# A nanobody at the strand and helices of a KH domain

A glutamate sits on a strand of a KH domain-containing protein from Periweissella, flanked in sequence by isoleucines and sharing its site with helical side chains and a glycine-rich loop. This protein, possibly represented here by just one domain, is the target, and the binder is a nanobody. All structures and binding effects below are computed predictions, and none comes from the bench.

Target sequence: MNEEALKNLVCTIIKPLITKPNVMTVTLTESAANISCIVSVDSSDLGKLIGYGGTTIHAIRELIFSAHLSAGKKVYIEIEALKK

Starting nanobody: DVQLVESGGGVVQPGGSLRLSCVASGYPVSKFDVGWYRQAPGKEREKVAHIKYTGVITYADSAKGRFTISRDESKNTVYLQMNSLRPEDTAAYYCRARNPRLNVAYWGQGTLVTVSS

A model of the two together, with the target as the first chain:
Amino acid sequence: MNEEALKNLVCTIIKPLITKPNVMTVTLTESAANISCIVSVDSSDLGKLIGYGGTTIHAIRELIFSAHLSAGKKVYIEIEALKK
Amino acid sequence: DVQLVESGGGVVQPGGSLRLSCVASGYPVSKFDVGWYRQAPGKEREKVAHIKYTGVITYADSAKGRFTISRDESKNTVYLQMNSLRPEDTAAYYCRARNPRLNVAYWGQGTLVTVSS
């Protein structure tokens, strides 16, 4: 799975879960061993992505990890509130 | 919901001191890795000081010996004591808290520091 496909997957999973999808951004940075994925969302949506006890964000990470298994790089996902 | 509110910025003469406060709500500040960052006009945001939830502290070279980060768990607050301030310290200062278990990060709105004669 290439970077564009990974970015599209992340958007596809996350946008239906939030109320302000238009301000969401995804930034990918690739190194030799890892892909760093920073997802910025409106602060009002952060709790929705985390879920009770972190259950929602855990499920999101598992889906993305499963979809990217064959690429040979680990995907690290950080969620943050939009910087002002 | 976790919120971070910075305060304590202002205008100060070179050589002066300021103490910035970052008050967290919605989660104990002791559970976060907390950092102070700054962004001067036309420059990229840079880390100034950092305290891990374990208590391990690190400083940028530009801050060593002049700035002190500390944490007061009873007030759910992280401080940045800034001494011997210079005009090049003029910037917007931001608090960033990261939940290391969830890898989720929060930013404050910032507080302005101006060092001028």

Numbering runs sequentially along each chain and follows no antibody scheme.

The nanobody initially binds through CDR3. Its Asn103 and Ala105 pair backbone to backbone with the target strand at Ile79 and Ala81, and its Arg96 forms a salt bridge with that glutamate, Glu78. Binder Val104 and Tyr106 lie against the target's helical Leu46, the Leu102 backbone hydrogen-bonds to target Arg61, and framework Trp107 touches target Lys83. Each mutant is built on, and compared with, the best design so far, called the working design.

## The strand around Glu78 and Ile79

Changing binder asparagine 103 to histidine and alanine 105 to phenylalanine likely favors complex formation, by a wide margin. His103 gives up hydrogen bonds to target Arg61 and Ile77, but rests against Arg61 and Glu78 and stays paired with Ile79. Phe105 keeps alanine's backbone bonds and spreads its ring over target Ile38, Glu78, Ile79 and Glu80, while binder Arg98 gains a salt bridge to Glu78. The added nonpolar cover is a plausible cause, though this mutant cannot separate the changes. It becomes the working design.

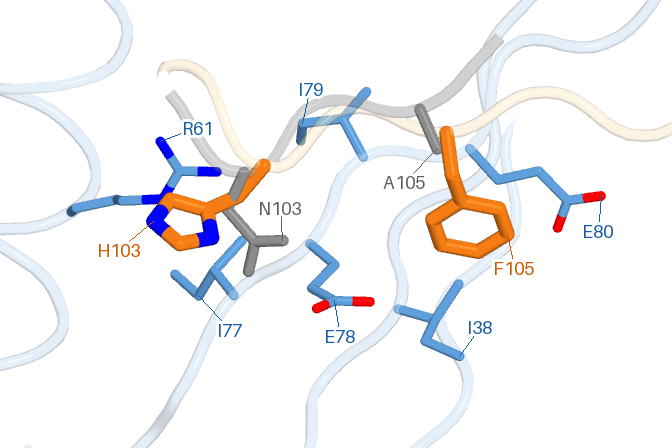
Asparagine 103 to histidine and alanine 105 to phenylalanine near target Ile38, Arg61 and Ile77 to Glu80, with old side chains gray, new ones orange and target residues blue. Each close-up shows one of several predicted models, with close polar atoms joined by dashes; the text goes by what most predictions agree on, which may be fewer bonds.

The paired change of phenylalanine 105 to tyrosine and tyrosine 106 to lysine seems to hurt predicted binding badly. The mutant has no reliable placement on the target, so its contacts cannot be read. Tyr106 had covered target Leu46 and Ala81, a nonpolar patch that presumably suits a charged side chain poorly, but either change could be responsible.

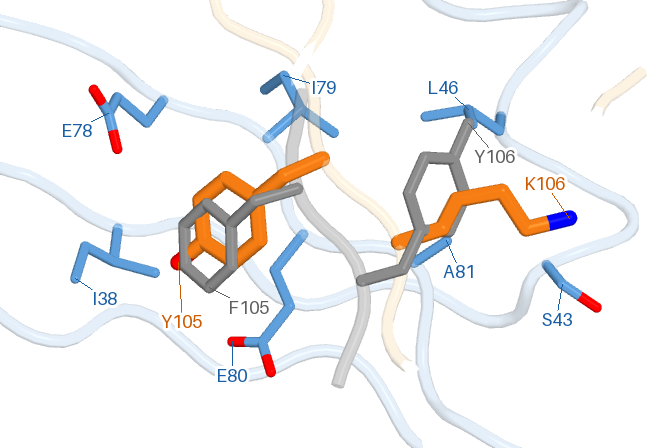
Phenylalanine 105 to tyrosine and tyrosine 106 to lysine, with target Ile38, Leu46 and Glu78 to Ala81.

With phenylalanine 105 to tyrosine in place alone, the binder is predicted to fall far short of the working design. The backbone pairing survives, but the ring now lies only against target Glu78, leaving Ile38, Ile79 and Glu80, and binder Arg98 loses its salt bridge. The added hydroxyl may be hard to accommodate near Ile38, displacing the whole ring.

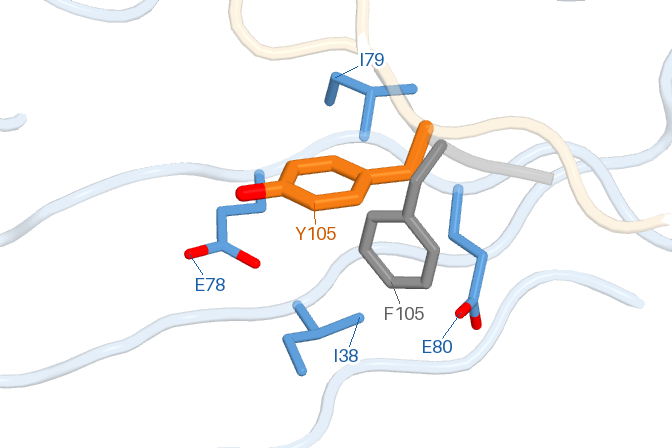
Phenylalanine 105 to tyrosine, with target Ile38, Glu78, Ile79 and Glu80.

Once arginine 96 to leucine, phenylalanine 105 to glutamine and tyrosine 106 to histidine are in the sequence, predicted affinity is much lower. Binder Arg96 only grazes target Glu78 in the working design, and Leu96 makes no lasting contact. Gln105 stays paired with the strand and hydrogen-bonds to target Glu80 but abandons Ile38, while His106 scarcely reaches Leu46 and Ala81. The new polar bond and a contact between binder Arg98 and Glu78 apparently cannot replace the lost aromatic cover.

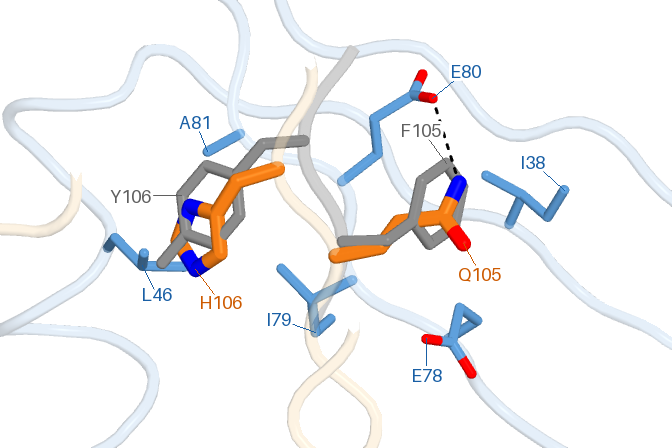
Phenylalanine 105 to glutamine and tyrosine 106 to histidine, with target Ile38, Leu46 and Glu78 to Ala81.

## The helical side, at Leu46 and Ile50

Arginine 96 to isoleucine and leucine 102 to alanine in the binder: likely a far poorer binder than the working design. No trustworthy bound arrangement emerges. Leu102 had leaned on target Ile50, which alanine may be too short to reach, and Ile96 removes a positive charge near Glu78. The share of each is unknown.

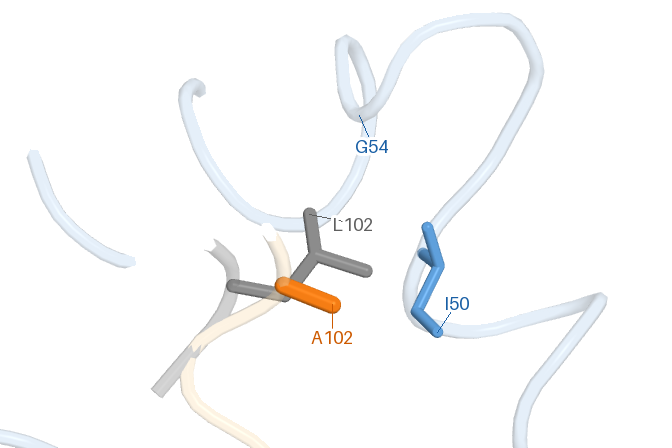
Leucine 102 to alanine, laid onto the earlier design's pose, with target Ile50 and Gly54.

In terms of modelled binding, tyrosine 106 to asparagine makes the binder greatly inferior to the working design. Where the ring covered target Leu46 and Ala81, the short amide merely brushes them. Since nothing else is changed, this points to a need for nonpolar surface at binder position 106.

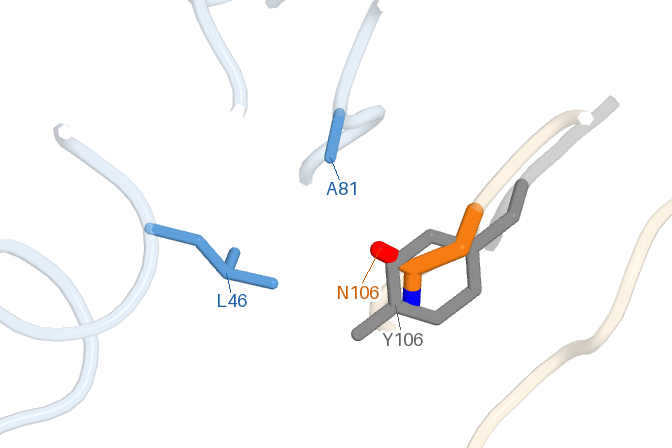
Tyrosine 106 to asparagine, with target Leu46 and Ala81.

Changing leucine 102 to valine and phenylalanine 105 to lysine likely disfavors complex formation strongly. The model cannot place this mutant with any certainty. Valine shortens the side chain facing target Ile50, and lysine puts a charge where a ring covered Ile38. Either could unsettle the loop.

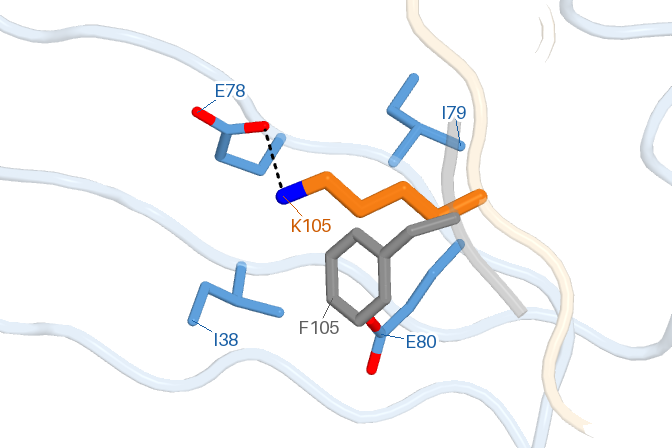
Phenylalanine 105 to lysine, with target Ile38, Glu78, Ile79 and Glu80.

The combined change of valine 104 to isoleucine and tyrosine 106 to arginine seems to hurt a great deal in the prediction. Again the bound position is uncertain. Val104 had nestled against target Leu46 and Ile79, where extra bulk might crowd, and Arg106 brings a charge toward Leu46. This mutant does not show whether isoleucine alone would be tolerated.

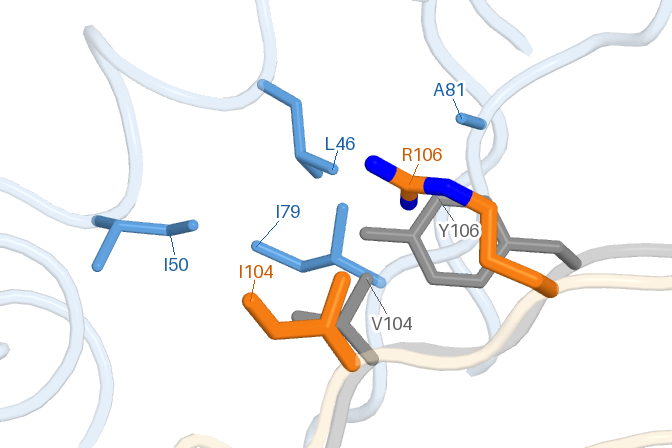
Valine 104 to isoleucine and tyrosine 106 to arginine, with target Leu46, Ile50, Ile79 and Ala81.

With tyrosine 106 to valine in place, the binder appears to badly underperform the working design in the model. Val106 hardly meets target Leu46 and Ala81. Binder Trp107 gains a backbone bond to Ala81, but His103 loses its pairing with Ile79 and Arg98 its salt bridge to Glu78. Being nonpolar is apparently not enough at position 106, which also seems to need reach.

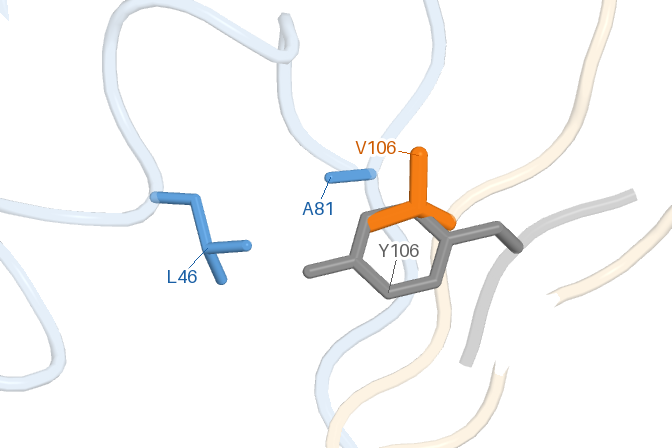
Tyrosine 106 to valine, with target Leu46 and Ala81.

Once arginine 96 to glutamine and leucine 102 to asparagine are in the sequence, expected affinity is far lower. No dependable complex is found. The mutant removes a charge near target Glu78 and offers a polar amide to Ile50, and the effects cannot be told apart.

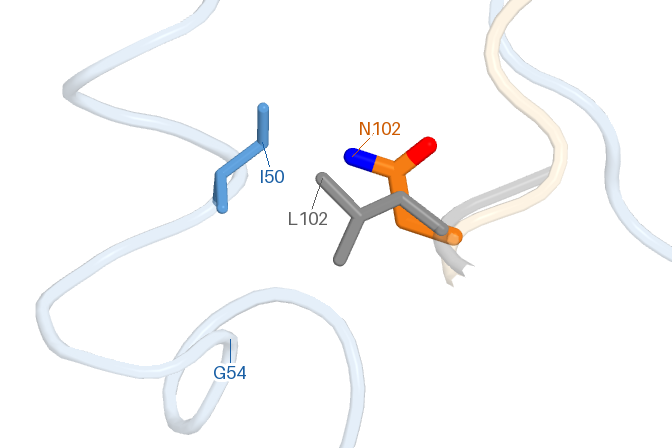
Leucine 102 to asparagine, laid onto the earlier design's pose, with target Ile50 and Gly54.

## From Ile38 across to the glycine loop and Leu46

Phenylalanine 105 to methionine in the binder: likely a poorer binder than the working design. Met105 retains the backbone pairing and still touches target Ile38, Glu78 and Glu80, but no longer lies against Ile79. The predicted loss is milder than with tyrosine, perhaps because a flexible nonpolar chain reaches Ile38 while only partly imitating the flat ring.

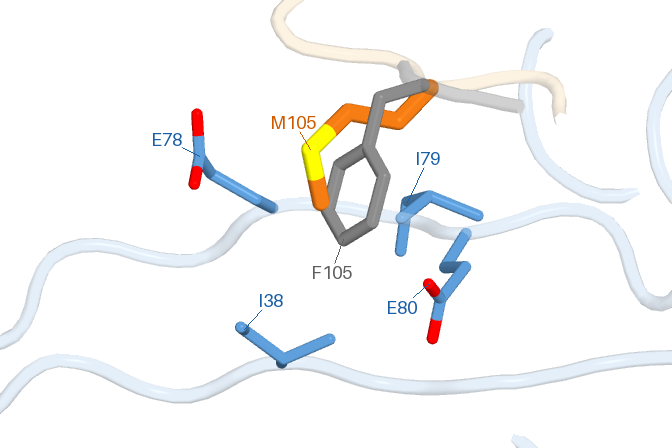
Phenylalanine 105 to methionine, with target Ile38, Glu78, Ile79 and Glu80.

In terms of predicted binding, leucine 102 to tyrosine makes the binder superior to the working design. Tyr102 keeps the contact with target Ile50 and the backbone bond to Arg61, and extends over Gly53 and Gly54. Glycines leave the main chain exposed, which probably gives the ring a flat surface to lie on. The change is carried forward.

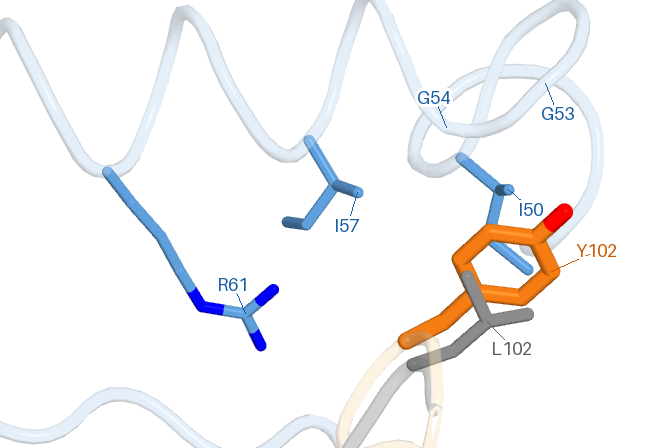
Leucine 102 to tyrosine, with target Ile50, Gly53, Gly54, Ile57 and Arg61.

Changing tyrosine 102 to serine and valine 104 to serine likely disfavors complex formation severely. The model finds no convincing way to seat the mutant. The old side chains together covered target Leu46, Ile50, Ile79 and the glycine loop, and small polar serines presumably leave much of that surface bare.

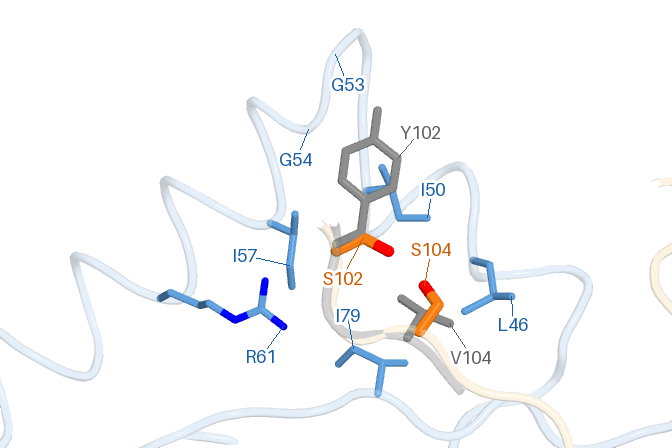
Tyrosine 102 to serine and valine 104 to serine, laid onto the earlier design's pose, with target Leu46, Ile50, Gly53, Gly54 and Ile79.

The tyrosine 106 to tryptophan change seems to help predicted binding. Trp106 touches the same target residues, Leu46 and Ala81, so no new partner explains the gain. The larger ring may cover them more fully, which would fit the losses with asparagine and valine. Trp106 joins the working design.

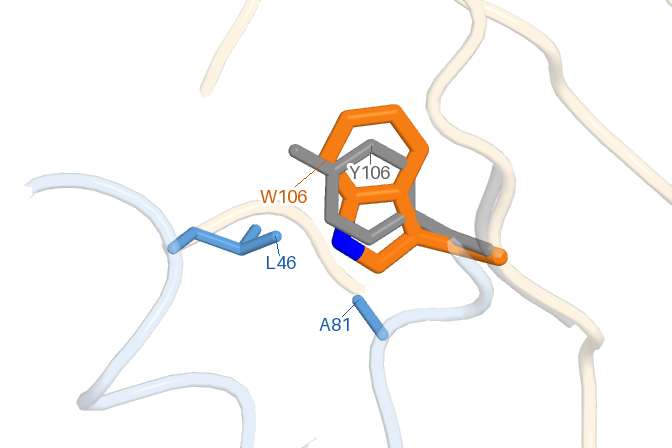
Tyrosine 106 to tryptophan, with target Leu46 and Ala81.

## Arg61, the strand and its nonpolar neighbors

With valine 34 to threonine, threonine 58 to serine and histidine 103 to leucine in place, the binder is predicted to outbind the working design. Binder positions 34 in CDR1 and 58 in CDR2 make no sustained target contact before or after. Leu103, like histidine, rests against target Arg61 and pairs with the Ile79 backbone. The contacts do not explain the gain, and no single change can take the credit. All three are kept.

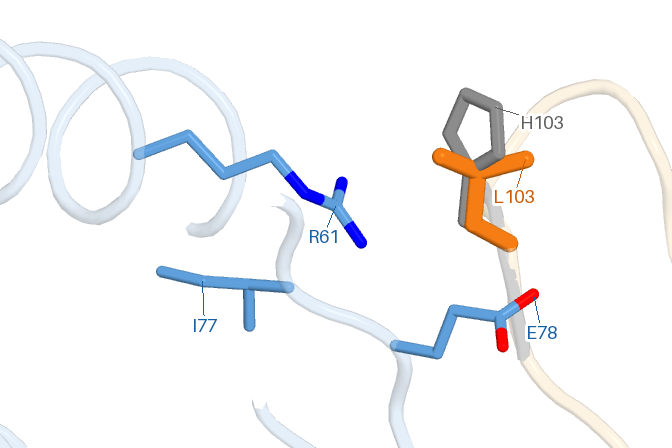
Histidine 103 to leucine, with target Arg61, Ile77 and Glu78.

Once phenylalanine 105 to lysine is in the sequence, this time alone, computed affinity is much lower. Lys105 holds the backbone pairing, but its side chain touches only target Glu80 and forms no salt bridge with either glutamate. Binder Trp107 gains a hydrogen bond to Glu80, while Arg96 loses the salt bridge to Glu78 that it makes in the current working design. Despite its acidic neighbors, this spot seems to prefer nonpolar cover to a matching charge.

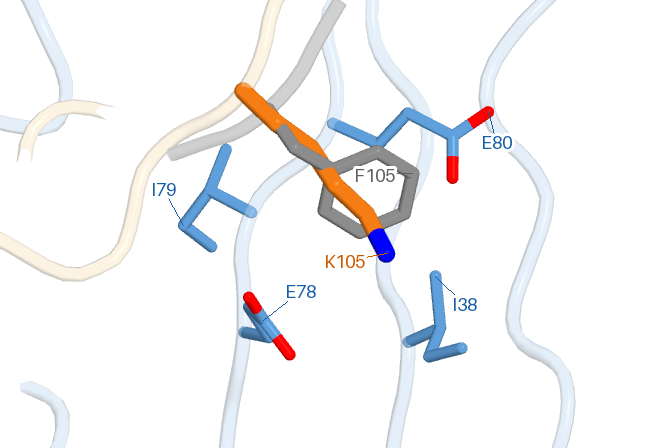
Phenylalanine 105 to lysine, with target Ile38, Glu78, Ile79 and Glu80.

Phenylalanine 105 to isoleucine in the binder: likely a much weaker binder than the working design. Ile105 stays paired with the strand, but its side chain meets only target Glu78. New contacts from binder Leu103 to Glu78 and Trp107 to Glu80 accompany the loss of the Arg96 salt bridge. Unlike methionine, the branched chain misses Ile38, suggesting that shape matters as well as hydrophobicity.

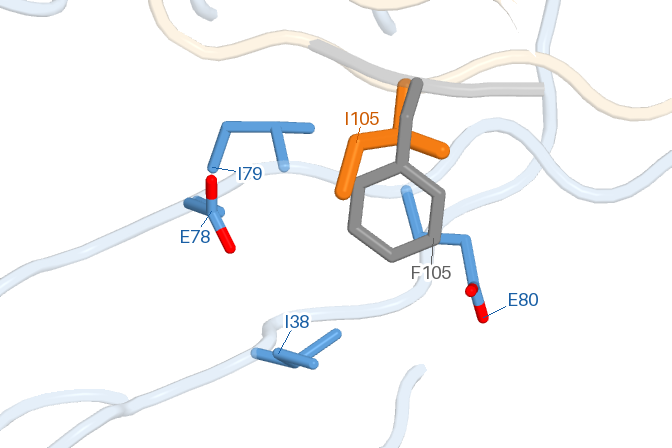
Phenylalanine 105 to isoleucine, with target Ile38, Glu78, Ile79 and Glu80.

In terms of modelled binding, valine 104 to asparagine makes the binder far inferior to the working design. The complex no longer takes a well-defined form. Val104 sits among target Leu46, Ile50 and Ile79, where an amide would probably shed its water without finding hydrogen-bond partners.

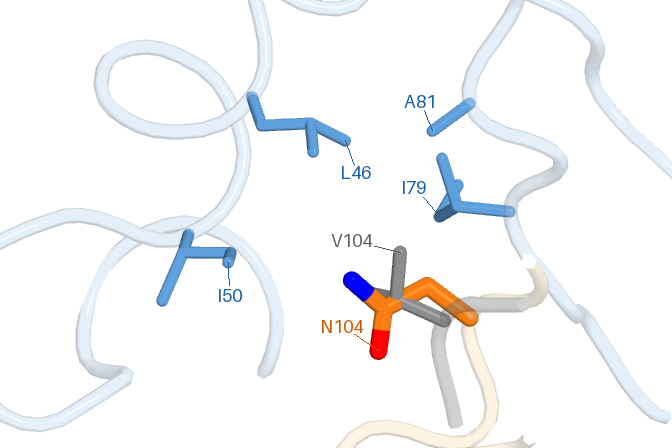
Valine 104 to asparagine, laid onto the earlier design's pose, with target Leu46, Ile50, Ile79 and Ala81.

## What the site asks of a binder

The best design overall carries Thr34, Ser58, Tyr102, Leu103, Phe105 and Trp106. Its interface is modelled with confidence, and it is predicted to bind far better than the starting nanobody.

Final nanobody: DVQLVESGGGVVQPGGSLRLSCVASGYPVSKFDTGWYRQAPGKEREKVAHIKYTGVISYADSAKGRFTISRDESKNTVYLQMNSLRPEDTAAYYCRARNPRYLVFWWGQGTLVTVSS

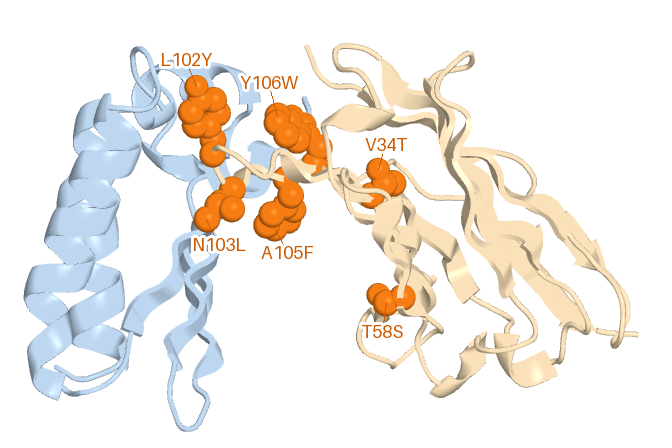
The whole final complex, with the target pale blue, the binder pale orange and side chains that differ from the start as orange spheres.

The predictions favor a CDR3 whose positions 103 and 105 pair with the target backbone at Ile79 and Ala81, with well-fitted nonpolar side chains on either side. They favor tyrosine at binder position 102, over Ile50 and the glycine loop, and valine at 104, among Leu46, Ile50 and Ile79. Position 105 does best with phenylalanine reaching Ile38, and 106 with a large aromatic, preferably tryptophan, over Leu46 and Ala81. Position 103 accepts histidine or leucine against Arg61. Binder Arg96 and Arg98 supply salt bridges to Glu78, although their value is never tested in isolation.

The predictions argue against a polar side chain at 104, a small one at 106, and a charge, an added hydroxyl or a branched aliphatic chain at 105. Backbone pairing survives in several mutants predicted to be much weaker, so it appears to need close side-chain packing around it.